A lone tryptophan sits in a loop at the binding site of the PAS/PAC sensor hybrid histidine kinase from Methylocystis, on a surface it shares with acidic and aliphatic side chains. This case followed a ranked series of variants of a 94-residue minibinder against that site. All structures and binding outcomes described here were predicted by computation, not measured.

Target sequence: MRAPTSPADAVQLNKFSVSTPSARRVLVIDDDRDVADSLAMLLEVLGCDVRTAYSGAVGVSLVSAFQPRIVFLDLGMPEMNGYEAARRIRNEPAGRRAQLIALTGWGQDLDKKRTREAGFDRHLVKPADIDILEEILAACGEDSQQV

Starting binder sequence: PEKAVAQIRKRAKNEETAAALLDFVDEPKDRLQRLAVDLHGISDDDFEDILEESARKMLEENADEDDLSRLRGFLGQQIHRTTREFARRQAAAQ

Predicted structure:
């Protein structure tokens, strides 16, 4: 049995690199709290470290603080809509590295050009099917699947 | 989840719809159940009741929906709502 790591050992490990969490960081931005929270629940079931924001402004500020690998972002929010939020996210270093997934209330592809121009990588119709979420997580092509 | 299966078979509009929802309750059930236990202290038996109520309510509210992926999404949403309601009632009953 391995003895507990001493505080000095923990400091040495942190000196060389910040330990990455074992769970992939995901941010959900949707002004509908029920939608945001239910999507977060499914992502937690799939093993993600999830945070929610219920406005575009709060969501944009969390991108820098939380450094998510994936951001689910509702397009139809009041005040700051999802296109404006996406533009602001993509103007930050953390936001340029993240996968940005547009959420819509129905399965229309009518806004594909606008979503691409705003910086979205993918489009998802609400409410999210857990199998589709799992496919998105697998397809995001990052070290998120490493143990 | 015999109770949830019974609700799905009773209320789904056709066999294709029933099959899609039954797959949902079988594949993610253990992960959903662990989350409910971890977040709210909900017992296995109570989670089975949550799943039954969720299937019933979702199908009553979405009787005309034909898109199977949307129905599975609605079921996940309803499980979240029902779990939260159950946890609130449980806390109030102490």
């Amino acid at each position: 049995m391995r003895a507990p790591t001493s505080p000095a050992d923990a400091v040495q490990l942190n000196k060389f690199s910040v330990s990455t969490p074992s769970a992939r960081r995901v941010l959900v931005i949707d002004d509908d709290r029920d939608v945001a929270d239910s999507l977060a629940m499914l992502l937690e079931v799939l093993g993600c470290d999830v945070r929610t924001a219920y406005s575009g402004a709060v969501g944009v500020s969390l991108v820098s603080a939380f450094q998510p690998r994936i951001v689910f972002l509702d397009l139809g929010m009041p005040e700051m809509n999802g296109y404006e939020a996406a533009r602001r996210i993509r103007n930050e270093p953390a936001g340029r590295r993240a996968q940005l997934i547009a959420l819509t209330g129905w399965g229309q592809d009518l806004d594909k050009k606008r979503t691409r121009e705003a910086g979205f990588d993918r489009h998802l119709v609400k409410p999210a099917d857990i199998d589709i979420l799992e496919e998105i997580l697998a397809a995001c092509g990052e070290d998120s699947q490493q143990v | 989840p015999e109770k949830a299966v019974a609700q799905i078979r009773k209320r789904a509009k056709n066999e294709e719809t029933a099959a899609a929802l039954l797959d949902f309750v079988d594949e993610p059930k253990d992960r959903l159940q662990r989350l409910a236990v971890d977040l709210h202290g909900i017992s296995d038996d109570d989670f089975e009741d949550i799943l039954e109520e969720s299937a019933r309510k979702m199908l009553e509210e979405n009787a005309d929906e034909d898109d199977l992926s949307r129905l599975r999404g609605f079921l996940g949403q309803q499980i979240h709502r029902t779990t939260r309601e159950f946890a609130r009632r449980q806390a109030a009953a102490q």

The binder began with two helices against the target. From helix 2, Phe24 rested on target Ile130, while Arg31, Leu32 and Leu35 gathered around target Val45. Helix 4 stretched from the target loop bearing Pro127 and Asp129 to the target helix bearing Asp34. Each step was made on the current lead, the best design up to that point.

The first step, L39K, replaced a helix 2 leucine that had no steady contact with the target. In this variant, the bond with the target was predicted to be stronger than in the starting design. The new lysine formed a salt bridge with target Glu44, probably turning an idle position into a useful charge pair. The change was carried forward.

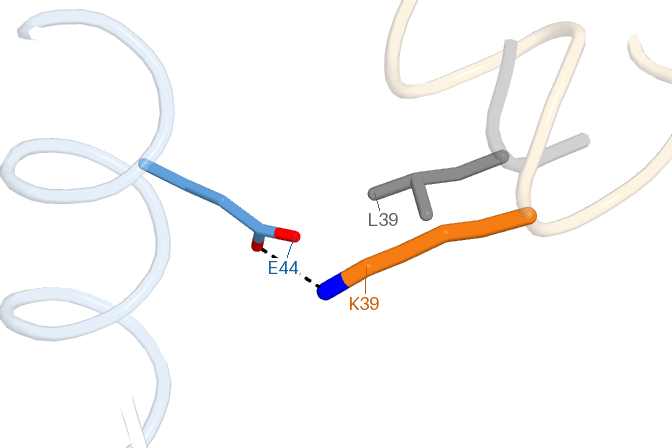
L39K beside target Glu44, with the old side chain in gray, the new one in orange and the target residue in blue. Each close-up shows one of several predicted models, with close polar atoms joined by dashes; only those that persist from model to model count as bonds in the text.

H80R altered a helix 4 histidine that lay against target Asp37, Ser38 and Met41. Predicted binding after the change was far worse than that of the current lead. The binder could not be placed reliably on the target. Despite the nearby acids, a long, flexible cation may have fitted this spot less well than a ring.

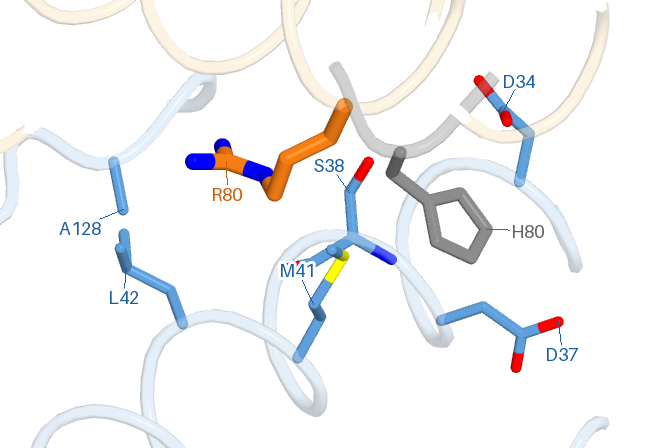
H80R among target Asp34, Asp37, Ser38 and Met41.

R70V shortened a helix 4 residue that leaned on target Trp106. As a variant of the current lead, it was modelled as a weaker binder. Valine still touched the tryptophan, which suggested that contact alone was insufficient: arginine can also offer an aromatic ring a long chain and a positive charge.

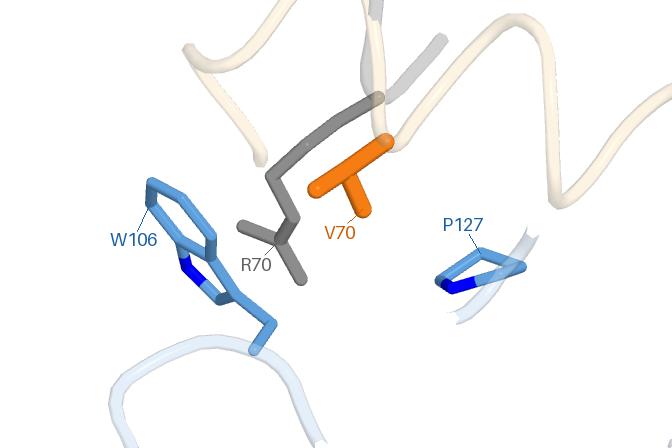
R70V with target Trp106 and Pro127.

In L35Q/R72A, the binder's old leucine had touched target Glu44, and its arginine had formed salt bridges with target Asp129 and Asp131. The variant's computed bond with the target was far weaker than the current lead's. No dependable arrangement of the complex emerged. Loss of the salt bridges was a plausible cause, though the glutamine could have contributed.

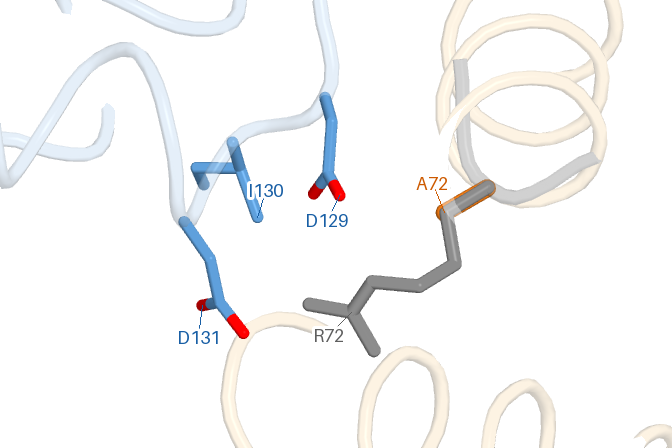
R72A laid onto the earlier design's pose, near target Asp129, Ile130 and Asp131.

G76L/R81Y changed helix 4, where Gly76 grazed target Met41 and Arg81 paired with target Asp34. Binding afterwards was predicted to be far worse than that of the current lead, and the binder's position was uncertain. The leucine may have crowded the interface, the tyrosine may have cost a needed charge pair, or both.

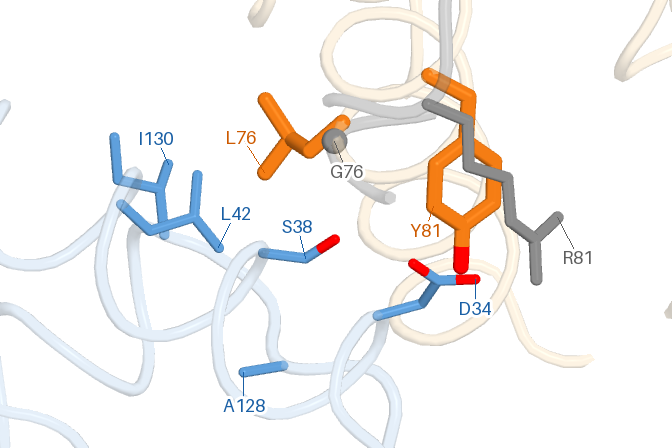
G76L/R81Y with target Asp34, Ser38, Leu42, Ala128 and Ile130.

G73K put a side chain on a helix 4 glycine that lightly brushed target Pro127, Ala128 and Asp129. The variant was expected to be a far weaker binder than the current lead. It had no well-defined binding mode, perhaps because the helix passed too close to the target loop to leave room for lysine.

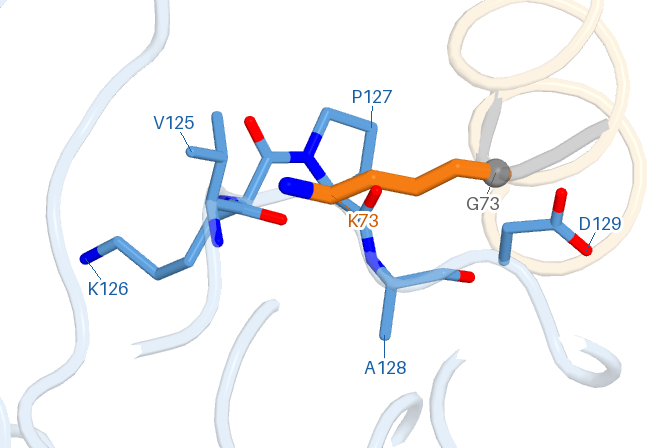
G73K laid onto the earlier design's pose, beside target residues Val125 to Asp129.

E27K/L35H changed helix 2, where Glu27 had no lasting target contact and Leu35 met target Glu44. In this variant, the modelled bond with the target was stronger than in the current lead. Binder His35 hydrogen-bonded to target Glu44 and lay against it, Met41 and Val45, while binder Lys27 only skimmed target Asp131 and Glu134. Binder Leu32 and Arg81 lost their packing on target Met41 and Asp34, respectively. Histidine's mix of polarity and flat surface may have helped, as may the charge reversal near target acids. Both changes were kept.

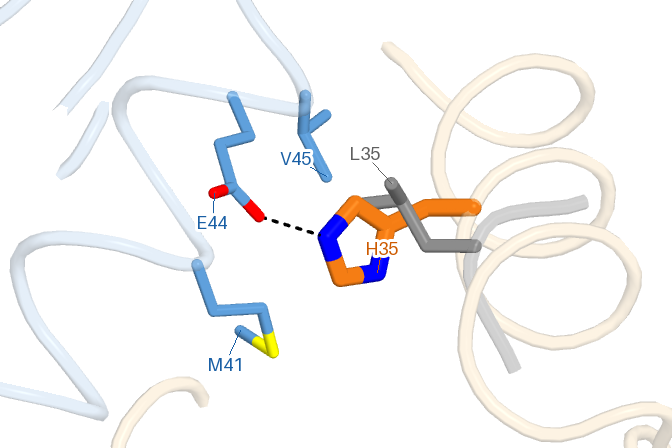
L35H with target Met41, Glu44 and Val45.

S69T/H80Y replaced binder Ser69, hydrogen-bonded to target Asp129, and binder His80, then resting on target Asp37 and Ser38. Computed binding after these changes was better than that of the current lead. Threonine touched Asp129 without the hydrogen bond. Tyrosine covered target Asp37, Ser38 and Met41 and hydrogen-bonded to Asp37, while binder Arg81 regained its packing on target Asp34. A larger, neutral ring plausibly suited this partly greasy patch where arginine had not, although its effect was not isolated. The pair was carried forward.

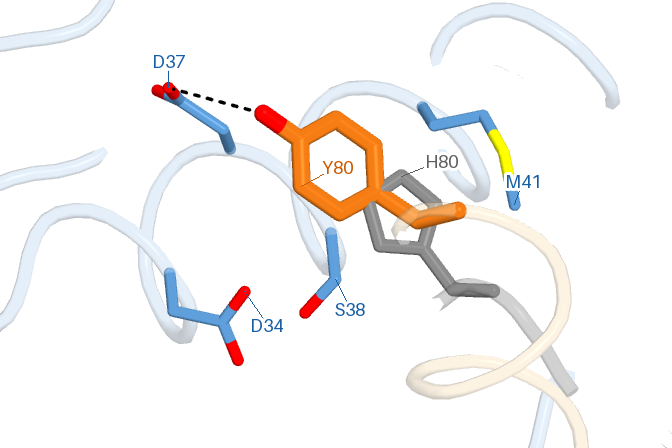
H80Y among target Asp34, Asp37, Ser38 and Met41.

K27L/L32V altered binder Lys27, by then salt-bridged to target Asp131, and binder Leu32, which touched target Val45. As a variant of the current lead, it was a weaker binder in the prediction. Valine still reached Val45, but the new leucine found no steady partner. Binder Phe24 and Asp67 slipped off target Ile130 and Trp106, respectively, and binder Asp23 no longer lay near the like-charged target Asp131. The cost may have come from this wider loosening, the lost salt bridge, or both.

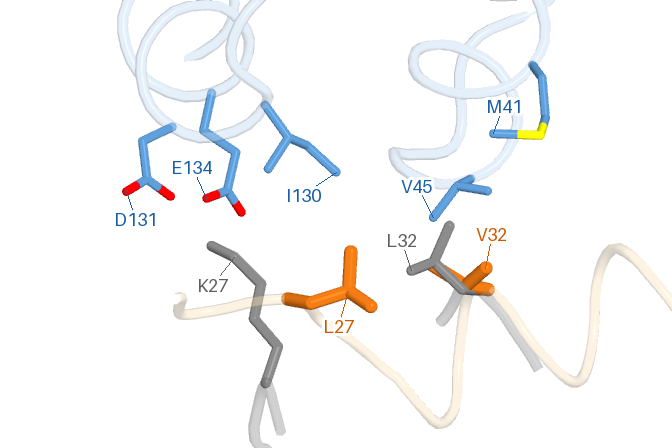
K27L/L32V with target Met41, Val45, Ile130, Asp131 and Glu134.

K29L/R72T joined a change at binder Lys29, which had no regular target contact, to one at binder Arg72, the partner of target Asp129 and Asp131. The variant's bond with the target was predicted to be far weaker than the current lead's. Leucine remained unengaged, and threonine offered only a hydrogen bond to Asp129. The missing salt bridges were the likelier cause, though an effect of the leucine could not be excluded.

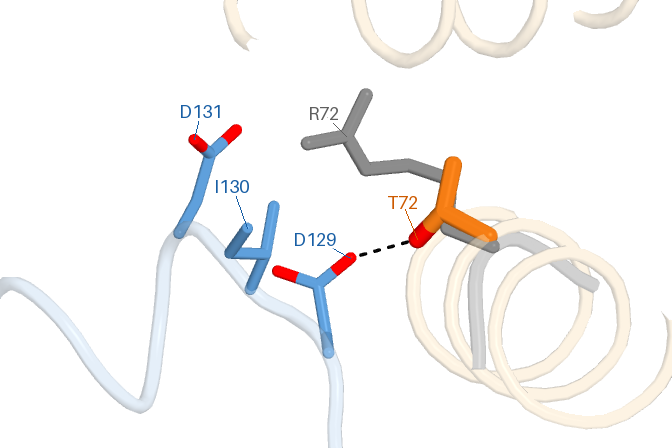
R72T near target Asp129, Ile130 and Asp131.

R70K exchanged the binder arginine on target Trp106 for another basic residue. Modelled binding afterwards was on par with that of the current lead, which stayed unchanged. Lysine kept the tryptophan contact, and binder Thr69 gained one too. Set beside the valine result, this suggested that either long, positive side chain would serve.

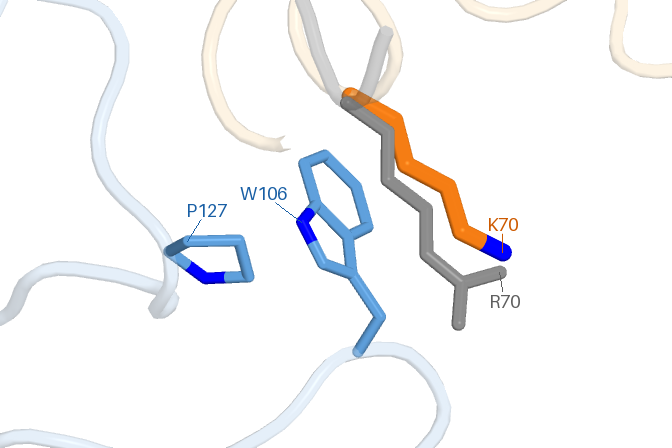
R70K beside target Trp106 and Pro127.

R70D/F74I changed the same arginine together with binder Phe74, which lay on target Pro127. The variant was computed to be a far weaker binder than the current lead and could not be positioned with confidence. A short anion is probably a poor partner for the face of a tryptophan, and isoleucine cannot reproduce an aromatic ring's stacking on proline, so either change could have mattered.

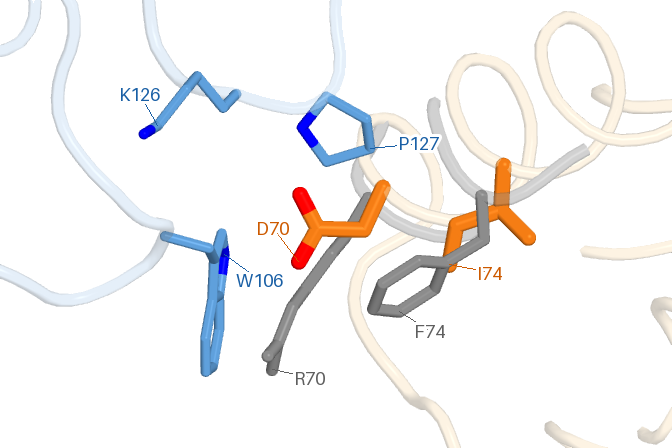
R70D/F74I with target Trp106, Lys126 and Pro127.

K27N replaced the binder lysine paired with target Asp131. In this variant, the predicted bond with the target was about as strong as in the current lead. Asparagine made no steady contact, so the salt bridge seemed dispensable, and its loss alone was unlikely to explain K27L/L32V. The current lead retained lysine.

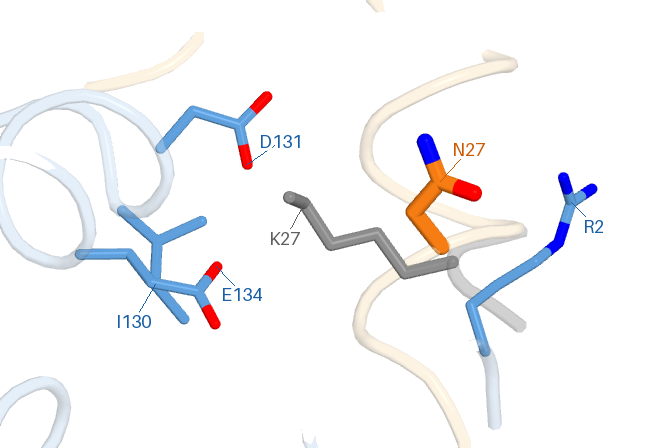
K27N with target Arg2, Ile130, Asp131 and Glu134.

P28Y changed a helix 2 proline that had no consistent contact with the target. Binding after the change was expected to be better than that of the current lead. Tyrosine settled against target Ile130, Asp131 and Glu134 and hydrogen-bonded to both acids. A ring with a polar tip probably suited this junction of hydrophobic and acidic surface, and removing proline may also have eased the helix. The change was kept.

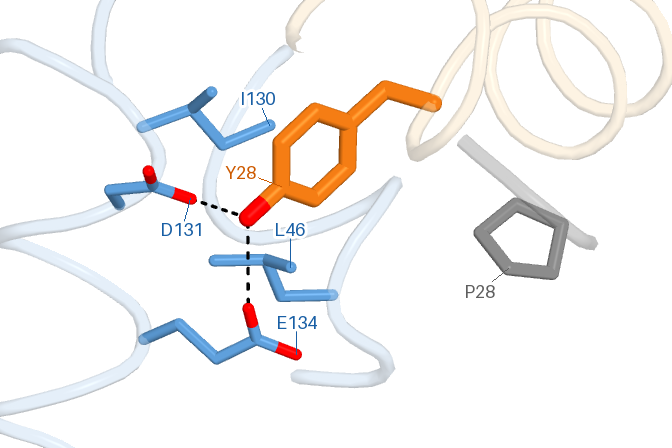
P28Y, with the old binder laid onto the new pose, near target Leu46, Ile130, Asp131 and Glu134.

Q77Y enlarged a helix 4 glutamine that touched target Ser38 and Pro127. As a variant of the current lead, it was modelled as a roughly equally effective binder. Tyrosine added contacts with target Asp34 and Val35, but binder Arg81 lost its packing and salt bridge with Asp34. Gain and loss apparently cancelled, and the change was not adopted.

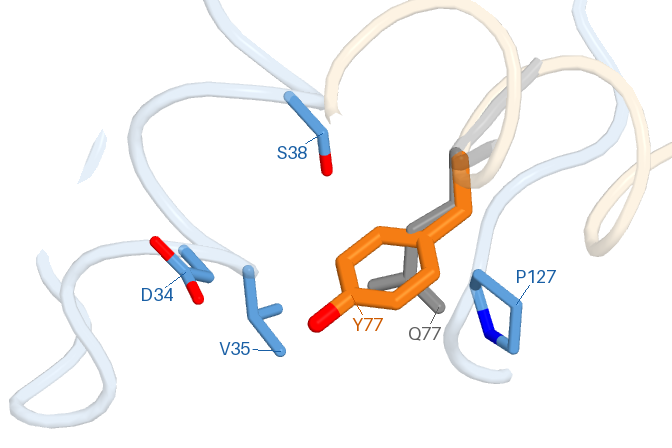
Q77Y among target Asp34, Val35, Ser38 and Pro127.

Y28S/R72P replaced the binder tyrosine lying on target Ile130, Asp131 and Glu134, and the arginine bridging target Asp129 and Asp131. The variant's computed bond with the target was weaker than the current lead's. Serine scarcely reached Ile130, and proline touched Asp129 with no salt bridge. Binder Leu32 and Thr69 also lost their hold on target Val45 and Asp129, respectively. Both changes probably contributed, but the contacts did not explain why the penalty was milder than in the other steps that removed Arg72.

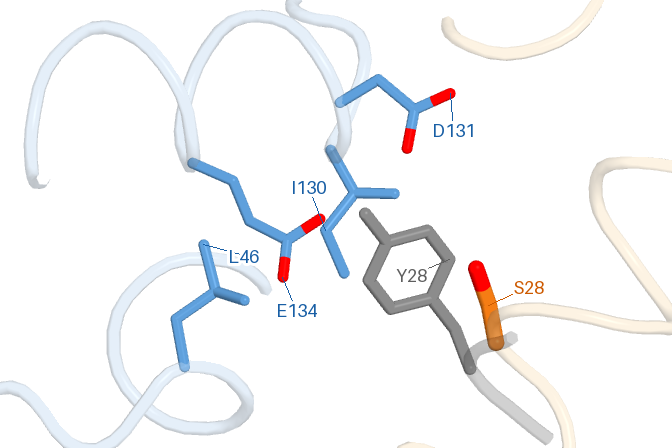
Y28S near target Leu46, Ile130, Asp131 and Glu134.

The best design overall was the one reached with P28Y, carrying E27K/P28Y/L35H/L39K/S69T/H80Y. It was predicted to bind far better than the start, with a confidently modelled interface.

Final binder sequence: PEKAVAQIRKRAKNEETAAALLDFVDKYKDRLQRHAVDKHGISDDDFEDILEESARKMLEENADEDDLTRLRGFLGQQIYRTTREFARRQAAAQ

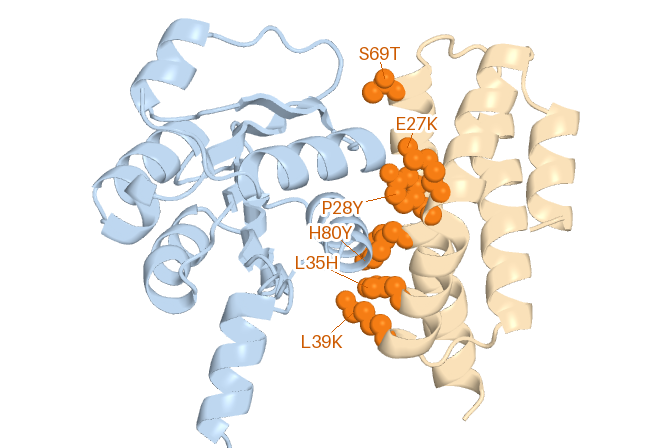
The whole final complex, with the target in pale blue, the binder in pale orange and the side chains that differ from the start as orange spheres.

The predictions favored a binder that met this target's acids with well-placed positive charges and its mixed surfaces with polar rings. On binder helix 2, that meant Tyr28 against target Ile130, Asp131 and Glu134, and Lys39 opposite target Glu44, each supported by a single change. Binder His35 on target Glu44 and Val45, and Tyr80 of helix 4 on the target stretch from Asp34 to Met41, fitted the same pattern, though each arrived with a second change. Helix 4 also appeared to need Arg72 for target Asp129 and Asp131, and arginine or lysine at position 70 for target Trp106. Binder Arg81 and Arg84 paired with target Asp34, while binder Phe24, Leu32 and Phe74 gave hydrophobic cover to target Ile130, Val45 and Pro127, respectively.

The predictions disfavored lysine in place of binder Gly73, arginine at position 80 and valine at position 70, as well as every paired change that removed Arg72. Positive charge was therefore favored only where it seemed to have both room and a partner, and an added ring was favored where it gained contacts without displacing an existing salt bridge.